Tuning a nanobody against Cas2

The target is the CRISPR-associated endoribonuclease Cas2 from Tepidiforma.

Target sequence: MDERWYAIAYDIPDNRRREALATWLEGWGERVQRSVFEFQLRPSEFARMLAGIRARIDPAVDQVRVYHLGARGYRSIEVPAGPPARPRPRWFIV

Starting nanobody, numbered sequentially rather than by an antibody scheme: QVQLVESGGGLVQPGGSLRLSCAASGSSSRILGRGWYRQAPGKQRELVAHILGGDDIDYADSVKGRFTISRDNAKNTVYLQMNSLKPEDTAVYYCNERKKRRSYSSADDDDDADSWGQGTQVTVSS

Predicted complex (target, then binder):
């Protein structure tokens, strides 16, 4: 029950590094856009996933952003196009 | 949808070794990880070892250096090599497959639940 929601977006010019990072992230979460993944992980699992990101990028030229969504951020995701957000009763989530 | 079958449990003397196997059959998708939990009588189920994110291995502190998790992807099987066994390792060992969760609807919405085997008994006793 201590799982948290995260989103990660990246901009990586090199094809090999981009594919390697995407493969790593696919093991941990779901690709929701070409360069955006979402995750539900325990904090310790997230830390291990993040270490793998650091091992696969070149910080001089690559850009990776991690967003900690929390319960409010997660349930507030809007999807004007694409598969709809998973339905959940909002009054149960505070 | 996936069935997990453990084998390799048994009775062993302290200091002995056992190798557990967990064979998966049926269809699996969106796997976060596979691994082993254990539950001793009167205790909560605890993580023993997991392979997460494809190849990231994590162990409980109590088993580090003694247990090794590995996998054979061709056989869809995960193994737990248990060496230097102690009486404290006595428990029912469960294979687990943990699923990735989604923030959006899809045809697969109902298959987010983890899968568990029925368990195999390991007893370490003189």

The structures and binding effects described here are computed predictions that only experiments could confirm.

What does D55G/D112Y do to the starting design, our first parent? The binder's Asp55, in CDR2, grazes target Trp24, while Asp112, in CDR3, forms a salt bridge with target Arg86. Predicted binding is weaker. The variant has no reliable pose, so losing the charge pair is only a possible cause.

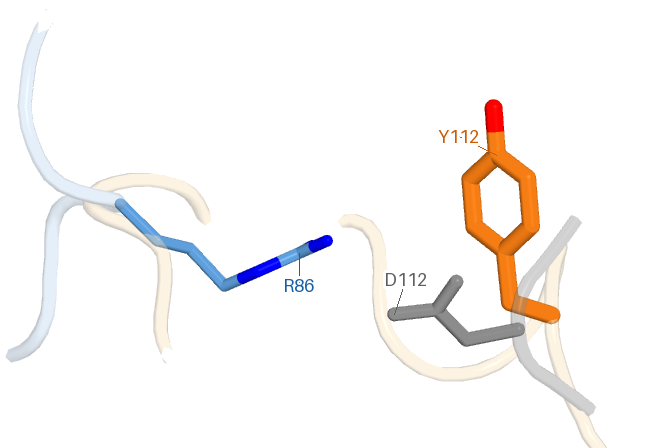
D112Y laid onto the parent's pose near target Arg86, with the old side chain gray, the new one orange and the target blue. Each close-up shows one of several predicted models, with close polar atoms joined by dashes; the text goes by what most predictions agree on, which may be fewer bonds.

How does K100I/S103I fare in CDR3? Lys100 hydrogen-bonds to the backbone of target Glu26 and Gly29 and lies against Trp28, Gly29 and Glu30. Ser103 hydrogen-bonds to target Glu38 and the Arg86 backbone, and touches Tyr74. Predicted binding is far weaker, with no dependable placement. Isoleucine's side chain cannot form hydrogen bonds, which may matter at either site.

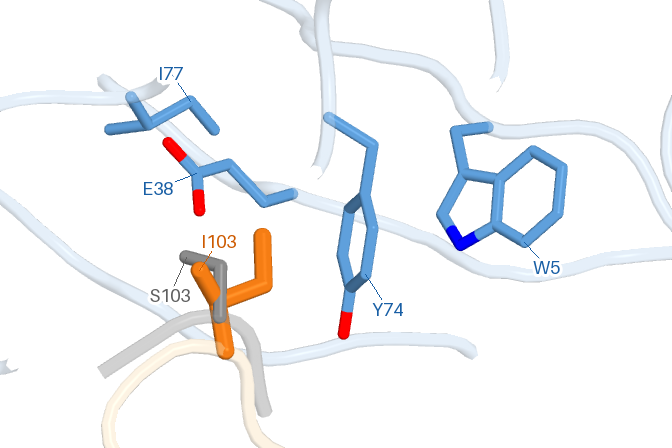
S103I among target Trp5, Glu38, Tyr74 and Ile77.

What about K100R/S105Y? Lys100 sits along target residues Glu26 to Glu30, and Ser105, also in CDR3, shares a backbone hydrogen bond with target Pro84. The pair is far inferior by the score, and its geometry is uncertain. Keeping the positive charge at position 100 is evidently not enough in this combination.

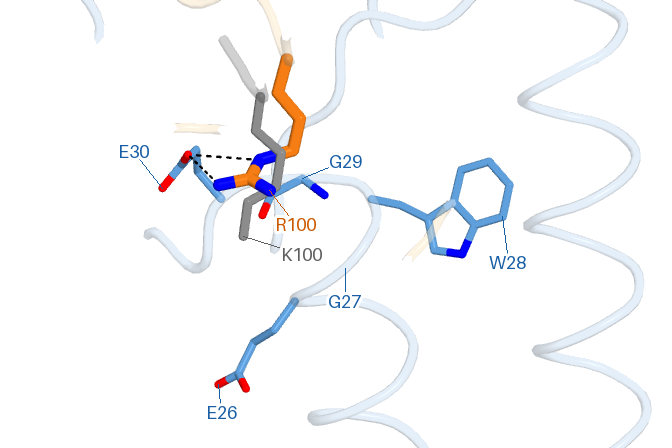
K100R beside target Glu26, Gly27, Trp28, Gly29 and Glu30.

What happens with L52F/S105Y? Leu52, in CDR2, rests on target Trp28 and Glu45, while Ser105 holds the backbone of target Pro84. Predicted binding is much weaker, and no clear pose emerges. Either new ring might crowd the interface.

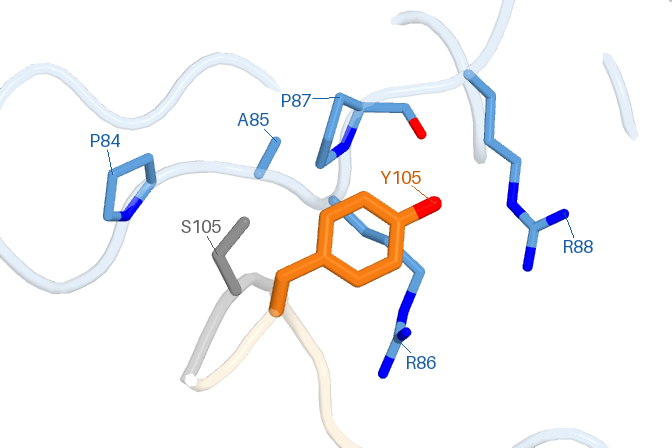
S105Y laid onto the parent's pose, along target residues Pro84 to Arg88.

Where does I31N/D56E lead? Ile31, in CDR1, only brushes target Gly27, whereas Asp56, in CDR2, touches target Trp28 and makes a salt bridge with Arg48. This step is far inferior by the score, leaving no trustworthy contacts to inspect. The longer acid may fit poorly, or the isoleucine may have supported its own loop.

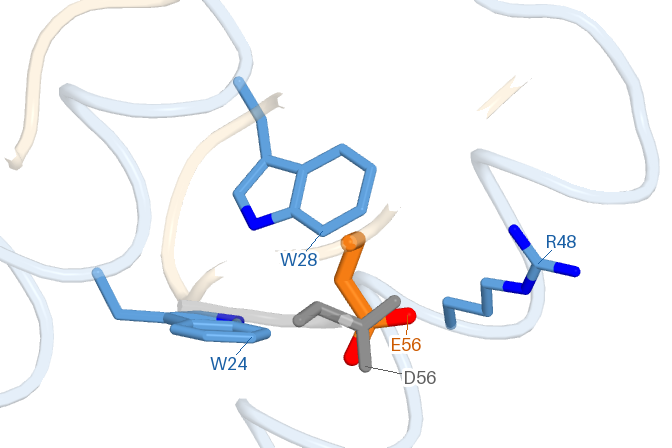
D56E with target Trp24, Trp28 and Arg48.

How does I31F/S105Y compare? The parent has Ile31 at the edge of target Gly27 and Ser105 bonded to target Pro84. Predicted binding is far weaker, and the complex is unresolved. S105Y has now appeared in three large losses, which makes it suspect, although it has always had a partner.

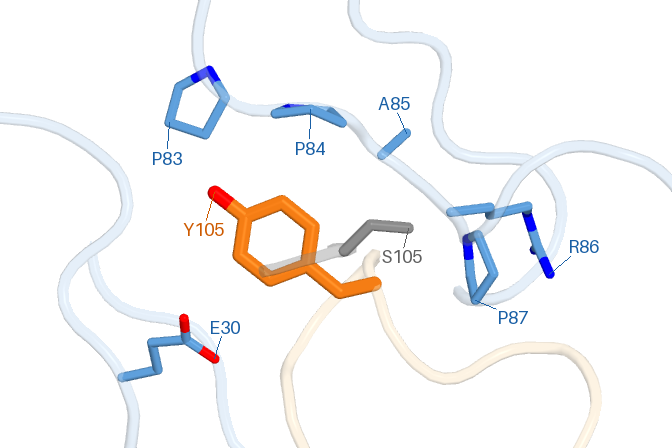
S105Y near target Glu30 and residues Pro83 to Pro87.

What comes of L52N/G53K in CDR2? Leu52 covers part of target Trp28 and Glu45, and Gly53 lies just within reach of target Trp24, Gly27 and Trp28. The result is far inferior by the score and cannot be placed with confidence. A polar amide may suit the tryptophan poorly, and lysine may need room that glycine does not.

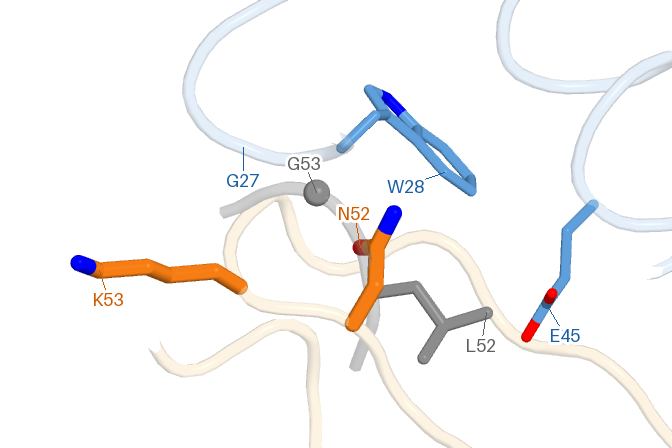
L52N/G53K beside target Gly27, Trp28 and Glu45.

What is the effect of L52I/D109N? Leu52 contacts target Trp28 and Glu45, and Asp109, in CDR3, pairs with target Arg86. Predicted binding is essentially unchanged, so the parent stays. Ile52 keeps the same neighbours, Asn109 has no lasting target contact, and the binder's framework Tyr37 gains a hydrogen bond to target Arg42. The salt bridge may be dispensable, or its loss may be offset.

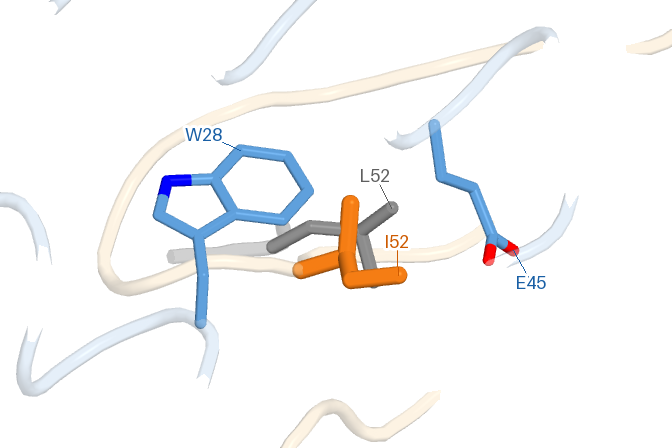
L52I against target Trp28 and Glu45.

How does CDR3 respond to S103I/S105R? Ser103 bonds to target Glu38 and Arg86 and touches Tyr74, while Ser105 bonds to target Pro84. Predicted binding is weaker, with no settled pose. Removing the hydroxyl that meets Glu38 is one plausible cost, and bringing arginine near target Arg86 is another.

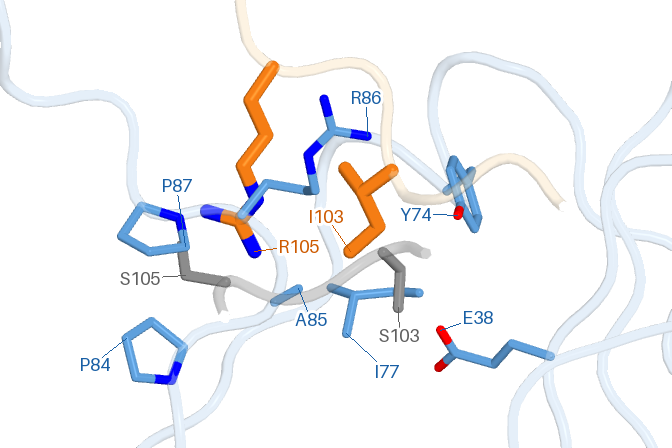
S103I/S105R with target Glu38, Tyr74, Ile77 and residues Pro84 to Pro87.

What does L52I/Y104N bring? Leu52 lies on target Trp28 and Glu45, and Tyr104, in CDR3, leans on target Val32 and Pro83. Predicted binding is stronger, and this design becomes the parent.

Ile52 retains its contacts, Asn104 now meets target Val79, and the pose shifts. Binder Tyr37 gains a hydrogen bond to target Arg42, and binder Ser103 a backbone hydrogen bond to target Glu38. Meanwhile, Asp56 stops packing against target Arg48, and Lys100 loses its bond to target Gly29. A smaller residue at 104 may let the loop settle differently, but neither replacement is tested alone.

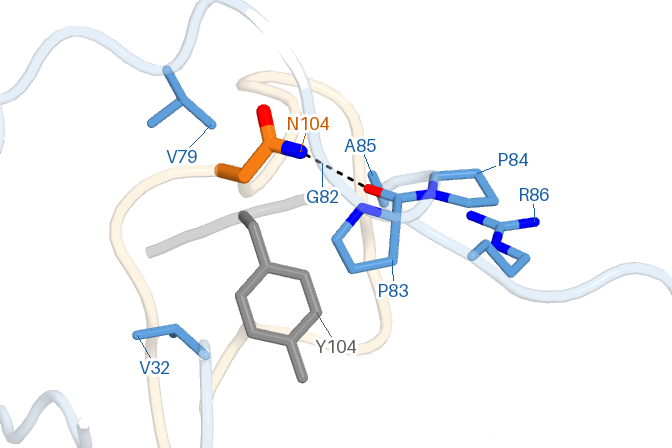
Y104N among target Val32, Val79 and residues Gly82 to Arg86.

What follows from K100R/R101K? Lys100 now bonds to the backbone of target Glu26 and lies along Trp28, Gly29 and Glu30. Its CDR3 neighbour Arg101 rests on target Trp5 and Gln40. The variant is inferior by the score. Yet the old contacts survive, Arg100 adds a salt bridge to target Glu30 and a bond to the Gly29 backbone, and Lys101 hydrogen-bonds to target Gln40. These contacts do not explain the loss.

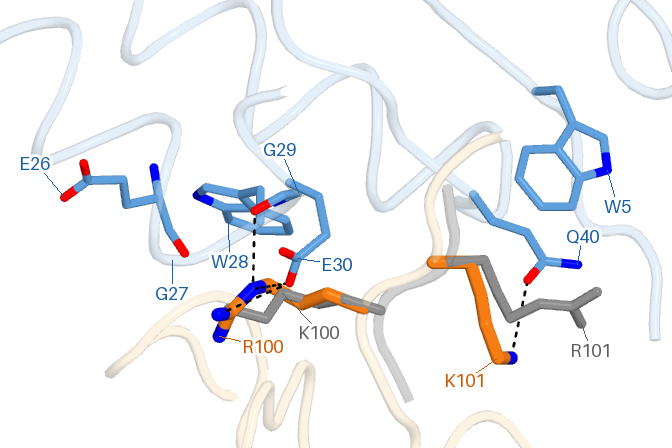
K100R/R101K with target Trp5, Gln40 and residues Glu26 to Glu30.

How does R98D/K100N turn out? Arg98, in CDR3, forms salt bridges with target Glu3 and Glu45, though it is also near the positive Arg42. Lys100 holds the backbone of target Glu26. Predicted binding is far weaker, and no credible arrangement appears. Removing two positive charges and adding a negative one probably suits these acidic surroundings badly.

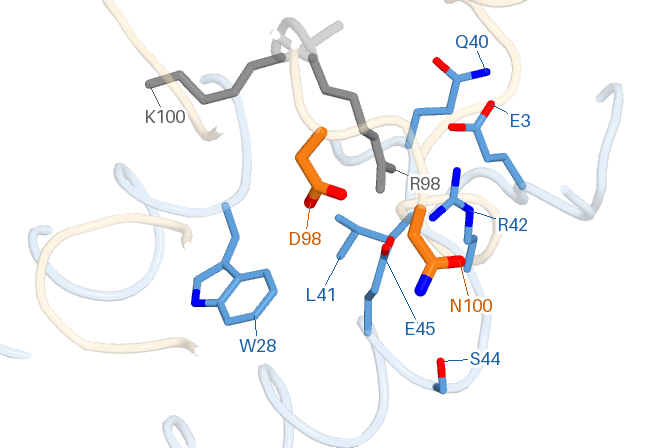
R98D/K100N laid onto the parent's pose, near target Glu3, Trp28, Arg42 and Glu45.

And G53I/K100M? Gly53 skims target Trp24, Gly27 and Trp28, while Lys100 bonds to target Glu26. By the score the pair is far inferior, with its position on Cas2 in doubt. Methionine resembles lysine's long chain but lacks its amino group, and isoleucine adds bulk where there was none. Either could be responsible.

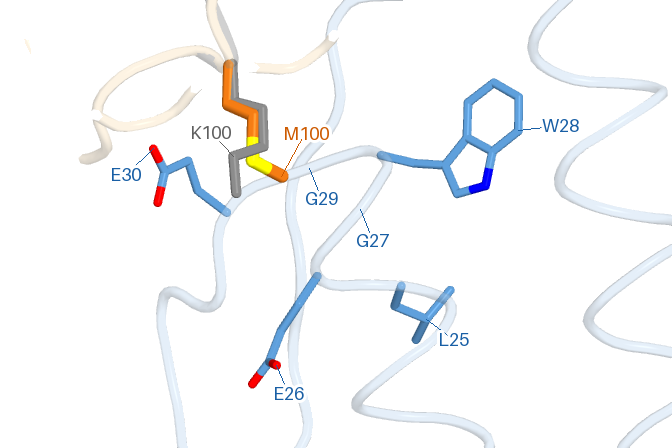
K100M laid onto the parent's pose, beside target residues Leu25 to Glu30.

What does I52M do by itself? Ile52 sits against target Trp28 and Glu45. Predicted binding is weaker. Met52 touches the same residues, but the pose moves. This single replacement suggests that being hydrophobic is not sufficient here, and that a compact, branched side chain fits better than a long, flexible one.

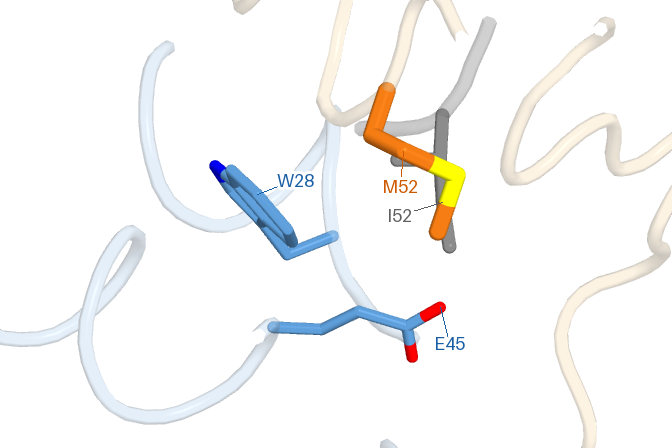
I52M against target Trp28 and Glu45.

Where does K100R/N104D land? Lys100 meets target Glu26, Trp28, Gly29 and Glu30, and Asn104 touches target Val79. It lands far below the parent by the score, without a reliable pose. A charge beside the nonpolar valine could be costly, although K100R has also been part of a loss each time it has appeared.

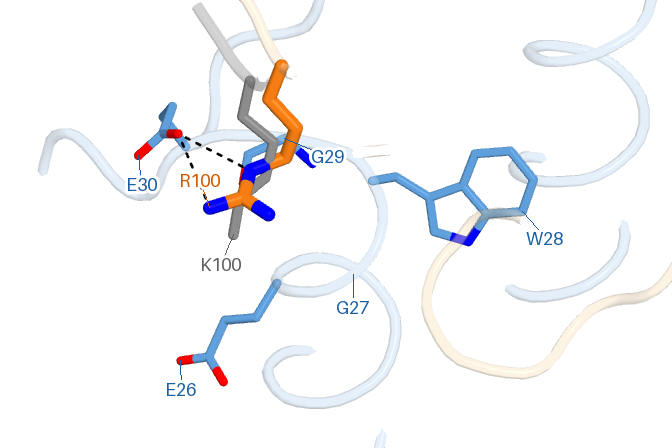
K100R alongside target residues Glu26 to Glu30.

What results from G53I/S103I? Gly53 lightly meets the target around Trp28. Ser103 now makes both side-chain and backbone hydrogen bonds with target Glu38 and nestles against Tyr74 and Ile77. Predicted binding is much weaker, and the new contacts cannot be assigned. Both sites may need small residues, though this step cannot separate them.

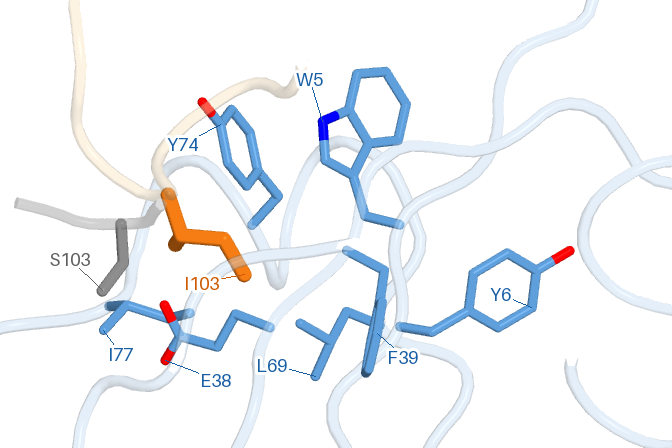
S103I surrounded by target residues including Trp5, Glu38, Tyr74 and Ile77.

How does R101K/R102S perform in CDR3? Arg101 lies on target Trp5 and Gln40, and Arg102 on target Glu30 and Val32. Predicted binding is far stronger, and both replacements pass into the parent.

Lys101 keeps its packing and hydrogen-bonds to target Gln40. Ser102 touches and hydrogen-bonds to target Glu30, and makes a backbone hydrogen bond to Tyr74. Elsewhere, binder Lys100 loses contact with target Trp28, and binder Asp114 comes near the like-charged target Glu3. A short serine may let the loop sit closer. R101K also appeared in an earlier loss, which hints that R102S matters more but does not isolate it.

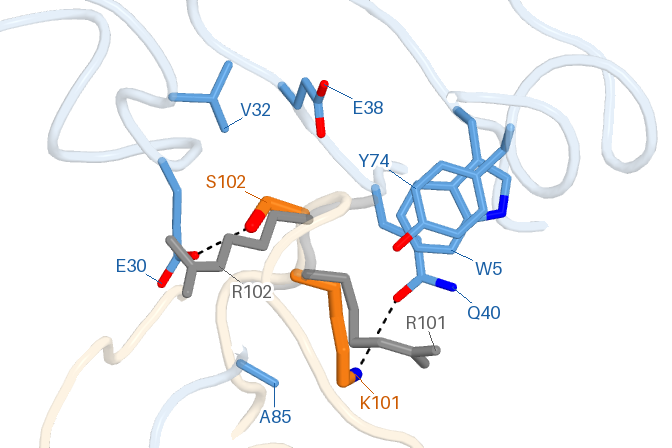
R101K/R102S with target residues including Trp5, Glu30, Val32, Gln40 and Tyr74.

What about G33A? Gly33, in CDR1, has no persistent contact with the target. The variant is superior by the score and becomes the parent. Ala33 has no such contact either, but binder Lys100 regains its packing on target Trp28, while binder His50 stops touching target Glu45. The effect is presumably indirect, perhaps because the methyl group steadies the nanobody's own structure.

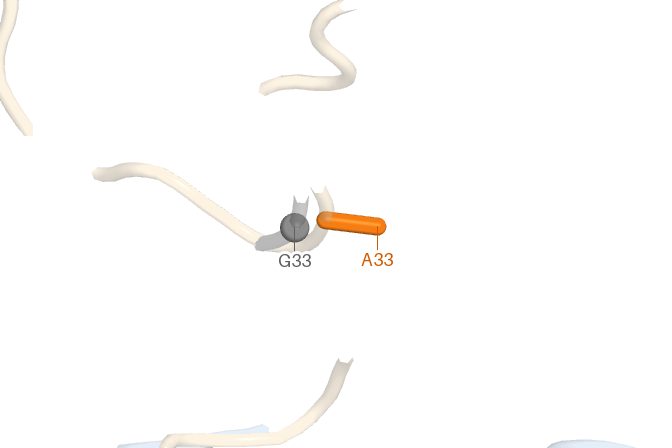
G33A in the binder, with no target residue close enough to be drawn.

That design is the best overall. It carries G33A/L52I/R101K/R102S/Y104N, its modelled interface is confident, and its predicted binding is far stronger than that of the start.

Final sequence: QVQLVESGGGLVQPGGSLRLSCAASGSSSRILARGWYRQAPGKQRELVAHIIGGDDIDYADSVKGRFTISRDNAKNTVYLQMNSLKPEDTAVYYCNERKKKSSNSSADDDDDADSWGQGTQVTVSS

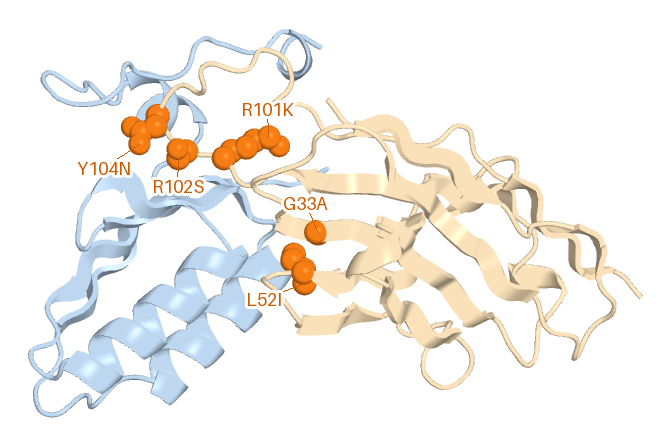
The whole final complex, with Cas2 pale blue, the nanobody pale orange and the side chains that differ from the start as orange spheres.

So what does this Cas2 want from a binder? Around target Trp28, the predictions favor compact hydrophobic side chains, supplied by binder Leu32 and Ile52, with isoleucine preferred to methionine at 52. Complementary charges flank this patch: binder Asp56 and Asp58 pair with target Arg48, and binder Arg98 with target Glu3 and Glu45. Framework Tyr37 adds a hydrogen bond to target Arg42, and alanine is favored over glycine at binder position 33.

In CDR3, the predictions favor Lys100 against the backbone of target Glu26, a long side chain at 101 over target Trp5 and Gln40, and then small polar residues. Ser102 and Ser103 hydrogen-bond to target Glu30 and Glu38 respectively, both make backbone bonds to Tyr74, and Asn104 ends up against target Pro83. The original salt bridges to target Arg86 are absent from the final interface and appear unnecessary.

The changes to avoid are replacing binder Lys100, even with arginine, reversing the charge at 98, and adding bulk at 53, 103 or 105. Every variant with one of these has weaker predicted binding, although each came with a second replacement, so the individual blame remains uncertain.